Antibody variants against a bacterial putative pterin-4-alpha-carbinolamine dehydratase

At the centre of this site sat a glutamine, on a strand whose backbone lay open to hydrogen bonds from an antibody. It belonged to our target, a putative pterin-4-alpha-carbinolamine dehydratase from bacteria, and the binder was an antibody Fv. Every structure and every change in binding you will meet here was predicted, and none was measured.

The target sequence: MEKLRKEEAQDLIKRLKNWKLQDEQISAQWQFTDFTEAMVFINKVAILAERHGHHPEIFNVYNRVRLTLTTHDAGGLTQKDFDLAMAIDELLS

The starting antibody: VH: QITLKESGPTLVKPTQTLTLTCTVSGFSLTKYHVNWIRQPPGKALEWLGVITYKDKKRYNAAFMSRLTITKDNSKNQVVLTMNNMDPVDTATYYCARTGIPVSPSDSEYWGQGTLVTVSS VL: DIQMTQSPSSLSASVGDRVTITCKASQDIGDWLAWYQQKPGKAPKLLIYDADQLQTGVPDRFSGSGYGTDFTFTISSLQPEDIATYFCQQSSGSIWTFGQGTKLEIK

Numbering ran sequentially along each chain, with no antibody scheme. Our glutamine, target Gln31, met the first and third heavy-chain binding loops. The second heavy-chain loop reached target Thr33 and Glu37, while the light chain covered target Gln29, Phe59, Arg64 and Arg66. A script chose the replacements and built each mutant on the current lead, initially the starting antibody.

In the heavy-chain p.Tyr53Arg/p.Lys54His mutant, the predicted interaction with the target was greatly weakened. Both original residues had engaged target Glu37, the tyrosine by a hydrogen bond and the lysine by a salt bridge. The mutant could not be placed reliably, so its contacts were unknown. Histidine, being mostly neutral, may have been a poor substitute for lysine. The pair was dropped.

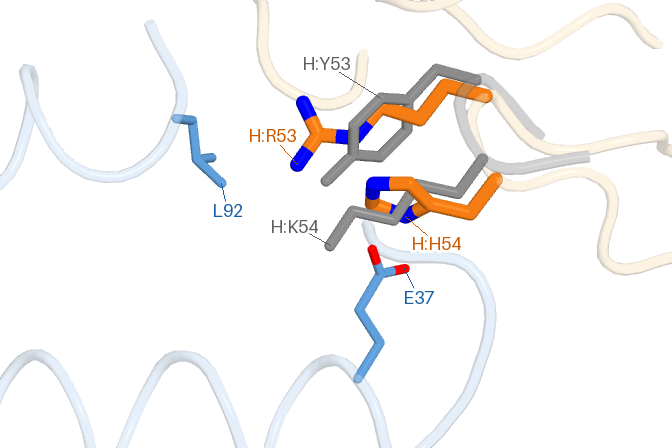
Heavy-chain p.Tyr53Arg/p.Lys54His laid onto the earlier pose near target Glu37 and Leu92, with old side chains gray, new ones orange and target residues blue. These views use one predicted model apiece and draw its polar contacts as dashes; some don't hold up in repeat predictions, and the text doesn't count them.

In our computational screen, heavy-chain p.Tyr53Lys/light-chain p.Trp32Glu was predicted to weaken binding sharply. The tyrosine had bonded to target Glu37, and the tryptophan had rested against target Gln29, Phe59 and Arg64. No dependable arrangement emerged, but a small, charged glutamate would hardly cover the surface that a broad ring had. The current lead stayed.

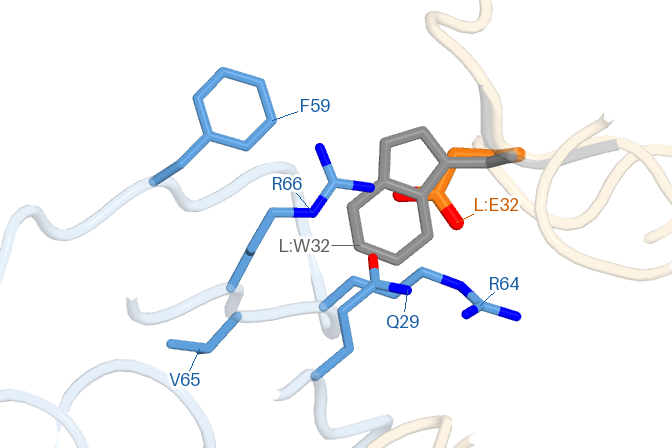
Light-chain p.Trp32Glu laid onto the earlier pose, with target Gln29, Phe59, Arg64 and Arg66.

The change was heavy-chain p.Thr98Glu/light-chain p.Asp50Tyr, and the modelled hold on the target was far looser. The threonine had only grazed target Gln31, whereas the aspartate had hydrogen-bonded to target Gln29. Both newcomers were larger and may have crowded the strand, though the structure was too uncertain to tell. Neither was kept.

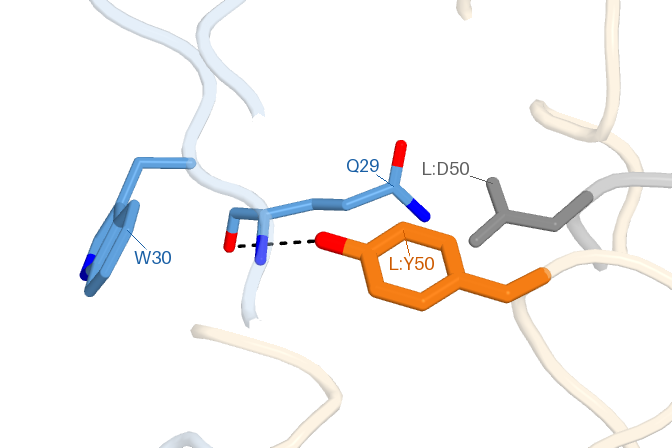
Light-chain p.Asp50Tyr beside target Gln29 and Trp30.

With heavy-chain p.Ser103Asn/light-chain p.Asp50His, what you got was a steep decline in predicted binding. The serine had touched target Asn18, and the aspartate bonded to target Gln29 was again removed. This complex too was unresolved and was set aside. The repetition hinted that the aspartate mattered, although it had not been replaced alone.

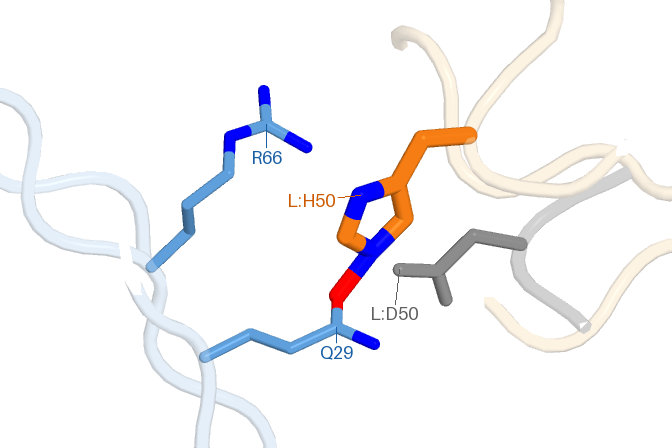
Light-chain p.Asp50His beside target Gln29 and Arg66.

The computed affinity conferred by heavy-chain p.Lys54Glu/p.Arg58Ile trailed that of the current lead by a wide margin. The lysine had paired with target Glu37, and the arginine had hydrogen-bonded to the backbone of target Thr33. Without a trustworthy structure, we had only chemistry to go on: glutamate could repel the target's acid, and isoleucine's side chain cannot donate a hydrogen bond. Both were discarded.

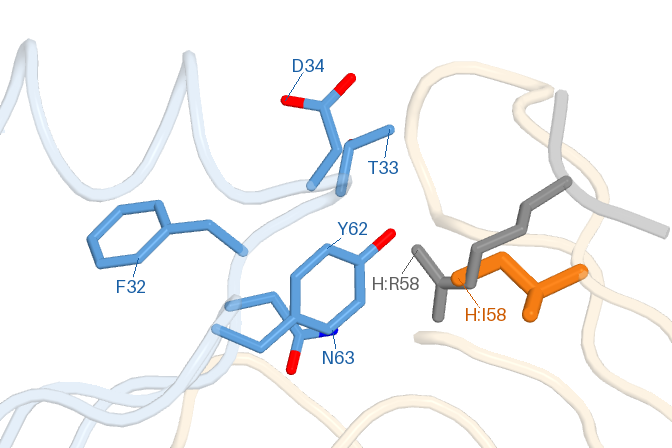
Heavy-chain p.Arg58Ile with target Phe32, Thr33, Asp34, Tyr62 and Asn63.

In the light-chain p.Ser92Leu mutant, the modelled interaction was strengthened. Serine had scarcely reached target Val61 and Tyr62, but leucine settled against that valine, plausibly burying more of its nonpolar surface. Elsewhere, heavy-chain His33 came to lean on target Gln31, and light-chain Asp50 gained a salt bridge to target Lys20. As a lone replacement, the leucine earned the credit, and this mutant became the current lead.

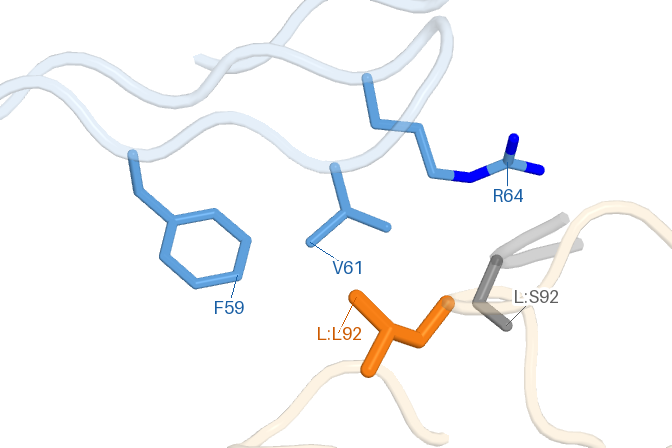
Light-chain p.Ser92Leu with target Phe59, Val61 and Arg64.

Heavy-chain p.Ser103Pro/light-chain p.Asp31Tyr was predicted in our screen to weaken binding severely. The serine had been only brushing target Lys17 and Asn18, while the aspartate had formed a salt bridge with target Arg66. The new contacts could not be established. Losing the charge pair was one possible cause, and proline constraining the loop was another. The current lead was unchanged.

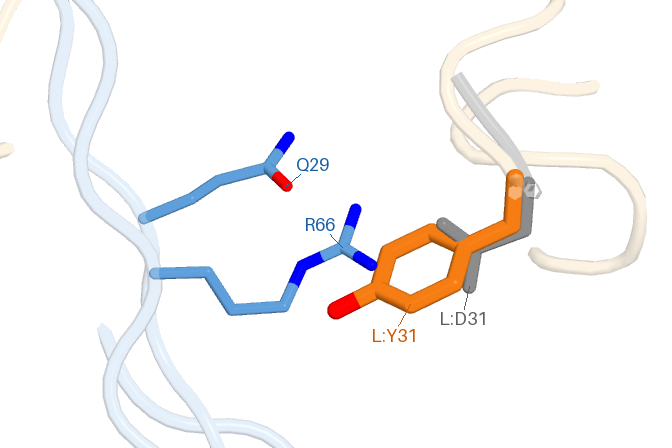
Light-chain p.Asp31Tyr laid onto the earlier pose, with target Gln29 and Arg66.

Here the change was heavy-chain p.Tyr53His/light-chain p.Trp32Ser, and its computed effect was a much looser hold. The tyrosine had touched and hydrogen-bonded to target Glu37, and the tryptophan had covered target Gln29, Phe59 and Arg64. Tiny serine probably left that patch bare, although there was no reliable structure to confirm it. This mutant was also left behind.

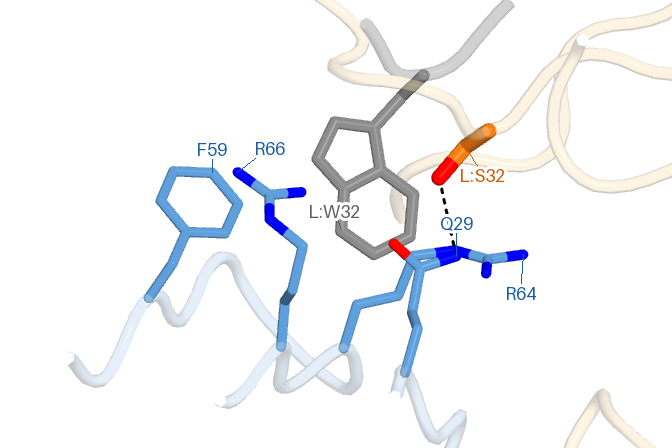
Light-chain p.Trp32Ser with target Gln29, Phe59, Arg64 and Arg66.

Introducing heavy-chain p.Pro101Ala/light-chain p.Trp32Phe gave you a large improvement in predicted binding. Alanine kept proline's contact with target Asn18 but let go of target Trp30, which heavy-chain Ile100 picked up. Phenylalanine left target Gln29, stayed on target Phe59 and Arg64, and added target Val61 and Arg66. Perhaps the smaller ring fitted better among those nonpolar side chains and arginine stems, though the credit could not be divided. The gain came even as target Gln31 lost its packing with heavy-chain His33 and its hydrogen bond to the backbone of heavy-chain Gly99. Both replacements were carried forward.

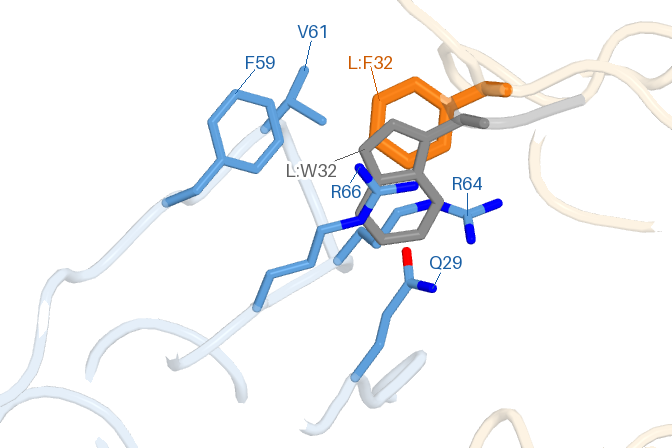
Light-chain p.Trp32Phe with target Gln29, Phe59, Val61, Arg64 and Arg66.

The affinity expected from heavy-chain p.Thr52Asn/light-chain p.Gln53Asp fell far short of the current lead's. Asparagine still touched target Thr33 but lacked threonine's hydrogen bond to it, and heavy-chain Lys54 stopped resting on target Glu37. On the light chain, a hydrogen bond to target Lys20 became a salt bridge, which you might have thought helpful. These contacts did not account for so large a drop, and the pair was rejected.

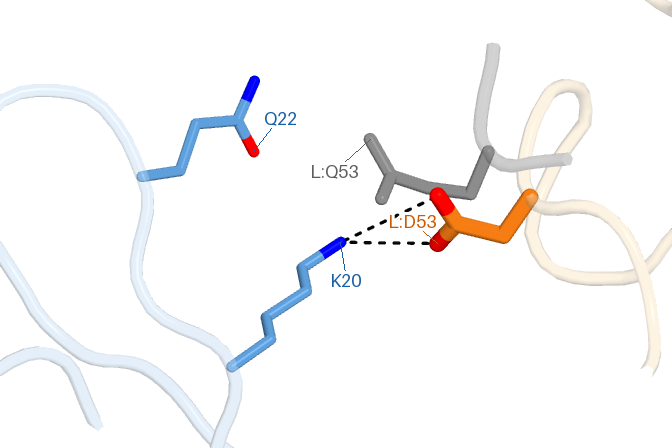
Light-chain p.Gln53Asp beside target Lys20 and Gln22.

In the heavy-chain p.Thr52Gly/p.Asp55Gly mutant, the predicted interaction was strengthened. Heavy-chain position 52 gave up its hydrogen bond and nearly all contact with target Thr33, and position 55 had no lasting target contact before or after. Heavy-chain Tyr53 let go of target Glu37, while heavy-chain Lys54 lost its packing there and approached the like charge of target Lys44. In return, heavy-chain His33 met target Phe32, and the backbone of heavy-chain Gly99 regained its bond to target Gln31. The glycines may have let the loops settle differently, but the contacts alone did not explain the gain. This became the current lead.

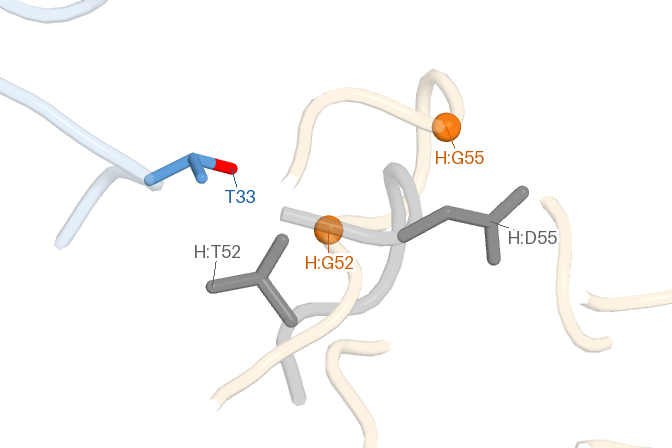
Heavy-chain p.Thr52Gly/p.Asp55Gly near target Thr33.

For heavy-chain p.His33Leu/p.Val50Ser, our screen predicted much weaker binding. The histidine had hydrogen-bonded to the backbone of target Gln31 and lain against target Phe32, whereas leucine only skimmed target Gln31 and Thr33. Serine lost valine's faint contact with that threonine. Heavy-chain Gly99 also lost its bond to target Gln31, and heavy-chain Arg58 left target Tyr62. These losses apparently outweighed a hydrogen bond from light-chain Gln53 to target Lys20 and relief of the like-charge approach to target Lys44. Neither replacement was retained.

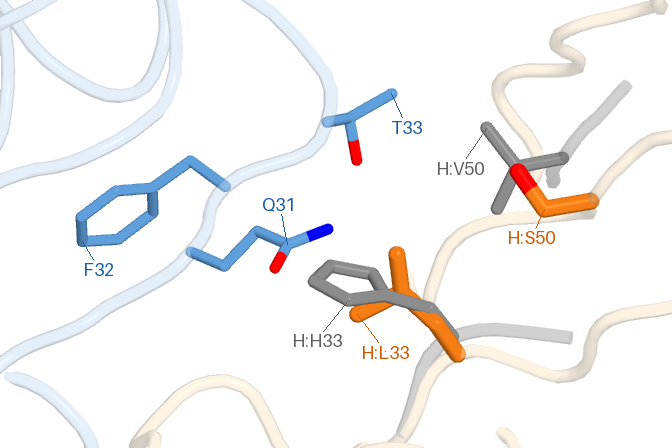
Heavy-chain p.His33Leu/p.Val50Ser with target Gln31, Phe32 and Thr33.

When the change was heavy-chain p.His33Leu alone, the modelled hold was looser. Leucine lay against target Thr33, but it left target Phe32 and had no polar group for the backbone of target Gln31. So losing histidine carried a cost of its own, and the serine had probably deepened the previous loss. The histidine stayed.

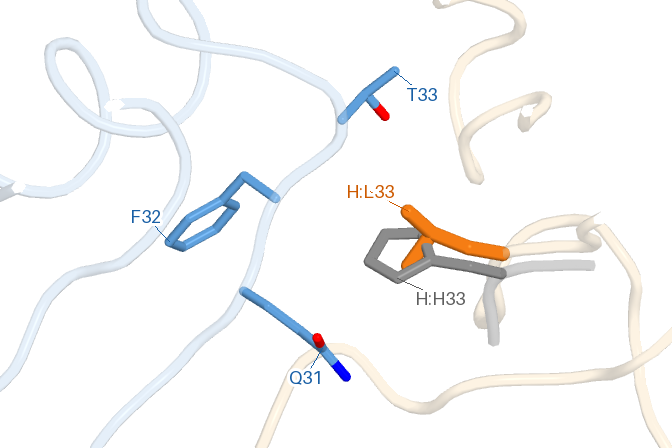
Heavy-chain p.His33Leu with target Gln31, Phe32 and Thr33.

With heavy-chain p.Ala101Gly/p.Ser107Pro, you got a decline in computed binding. Glycine traded alanine's packing against target Asn18 for a backbone hydrogen bond, while heavy-chain position 107 remained without steady target contact. Heavy-chain Val102 lost its backbone pairing with target Gln29 and its side-chain contacts with target Gln29 and Gln31. Heavy-chain Ser105 engaged target Gln31 and heavy-chain Lys56 reached target Glu37, evidently without making up the difference. Either replacement could have reshaped the third loop, and both were dropped.

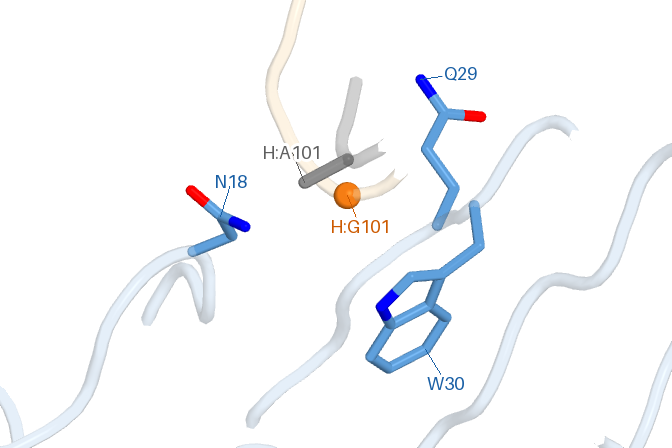
Heavy-chain p.Ala101Gly with target Asn18, Gln29 and Trp30.

The predicted affinity conferred by light-chain p.Ser94Val roughly equalled that of the current lead. Serine and valine each sat against target Tyr62, suggesting that either small side chain would serve. Light-chain Gln53 gained a hydrogen bond to target Lys20 with no evident net benefit, and the serine remained.

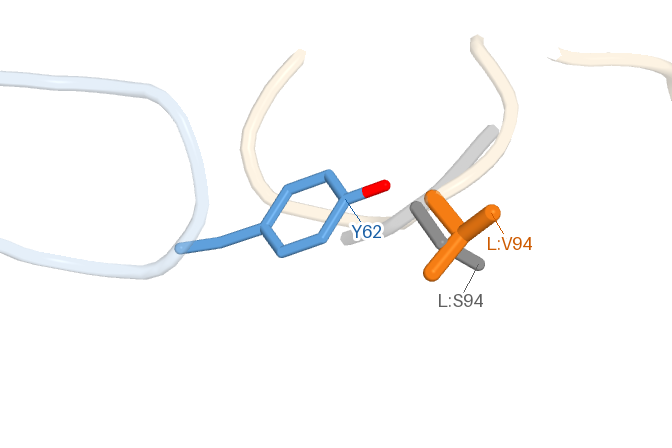
Light-chain p.Ser94Val beside target Tyr62.

In the heavy-chain p.Val102Ala/light-chain p.Leu92Asn mutant, the computed interaction was weakened. Alanine preserved the backbone bond and contact with target Gln29 but no longer reached target Trp30 or Gln31. Asparagine merely brushed target Val61 and Tyr62, much as the original serine had. Light-chain Gln53 again bonded to target Lys20, yet the reduced packing at either position or both probably counted for more. The current lead stood.

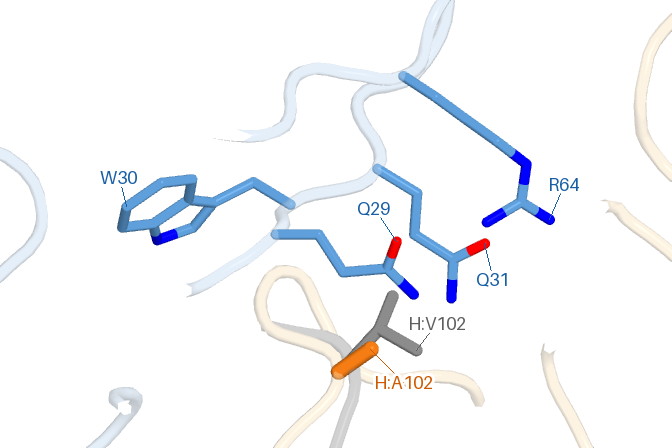
Heavy-chain p.Val102Ala with target Gln29, Trp30, Gln31 and Arg64.

In our screen, heavy-chain p.His33Ile/p.Lys56Tyr was predicted to weaken binding greatly. The histidine had held target Gln31 and Phe32, and the lysine had lain along target Thr33 and Asp34, forming a salt bridge with the latter. No credible placement was found. Isoleucine could not supply histidine's hydrogen bond, nor tyrosine the charge, so either may have contributed. The pair was not adopted.

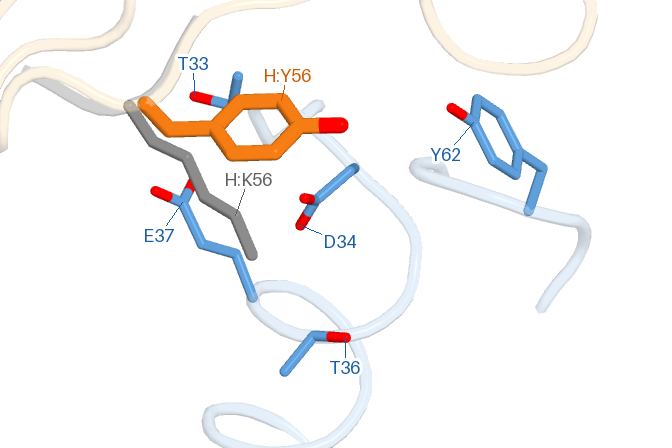
Heavy-chain p.Lys56Tyr laid onto the earlier pose, with target Thr33, Asp34, Thr36, Glu37 and Tyr62.

The best design overall therefore combined heavy-chain p.Thr52Gly/p.Asp55Gly/p.Pro101Ala with light-chain p.Trp32Phe/p.Ser92Leu. It was predicted to bind far better than the starting antibody, and its interface was modelled with confidence.

Its sequence: VH: QITLKESGPTLVKPTQTLTLTCTVSGFSLTKYHVNWIRQPPGKALEWLGVIGYKGKKRYNAAFMSRLTITKDNSKNQVVLTMNNMDPVDTATYYCARTGIAVSPSDSEYWGQGTLVTVSS VL: DIQMTQSPSSLSASVGDRVTITCKASQDIGDFLAWYQQKPGKAPKLLIYDADQLQTGVPDRFSGSGYGTDFTFTISSLQPEDIATYFCQQSLGSIWTFGQGTKLEIK

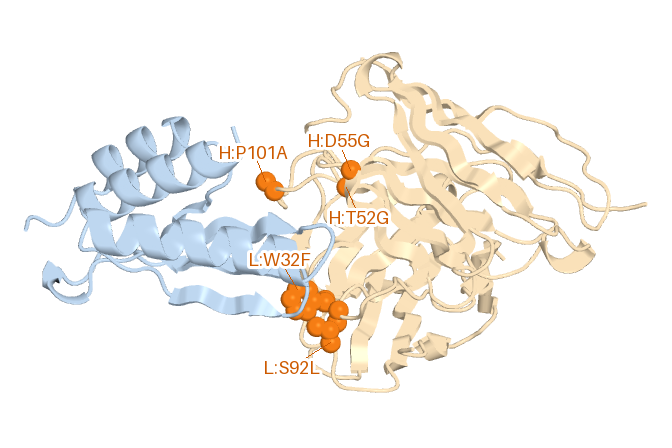
The whole final complex, with the target pale blue, the binder pale orange and side chains that differ from the start as orange spheres.

So what did this target want? Along its strand from Gln29 to Gln31, the predictions favored backbone hydrogen bonds from heavy-chain Gly99, Ile100 and Val102, with the isoleucine and valine side chains covering target Phe32 and Trp30. Beside them, they preferred hydrogen-bonding histidine to leucine at heavy-chain position 33. Over target Phe59 and Val61, they favored leucine at light-chain position 92 and an aromatic ring at light-chain position 32, where phenylalanine did best in company with heavy-chain Ala101.

Around that core, the favored design matched charges: light-chain Asp31 and Asp50 faced target Arg66, and heavy-chain Lys56 faced target Asp34. Heavy-chain Arg58 bonded to the backbone of target Thr33, and light-chain Ser91 to target Arg64. Glycines at heavy-chain positions 52 and 55 were favored as a pair, light-chain position 94 accepted serine or valine, and the tyrosine's bond to target Glu37 was dispensable.

The predictions argued against aliphatic residues at heavy-chain position 33. More tentatively, because these replacements came in pairs, they also argued against small or acidic residues at light-chain position 32, rings in place of those light-chain aspartates, trimming heavy-chain Val102, and changes that pulled the third heavy-chain loop off the target's strand.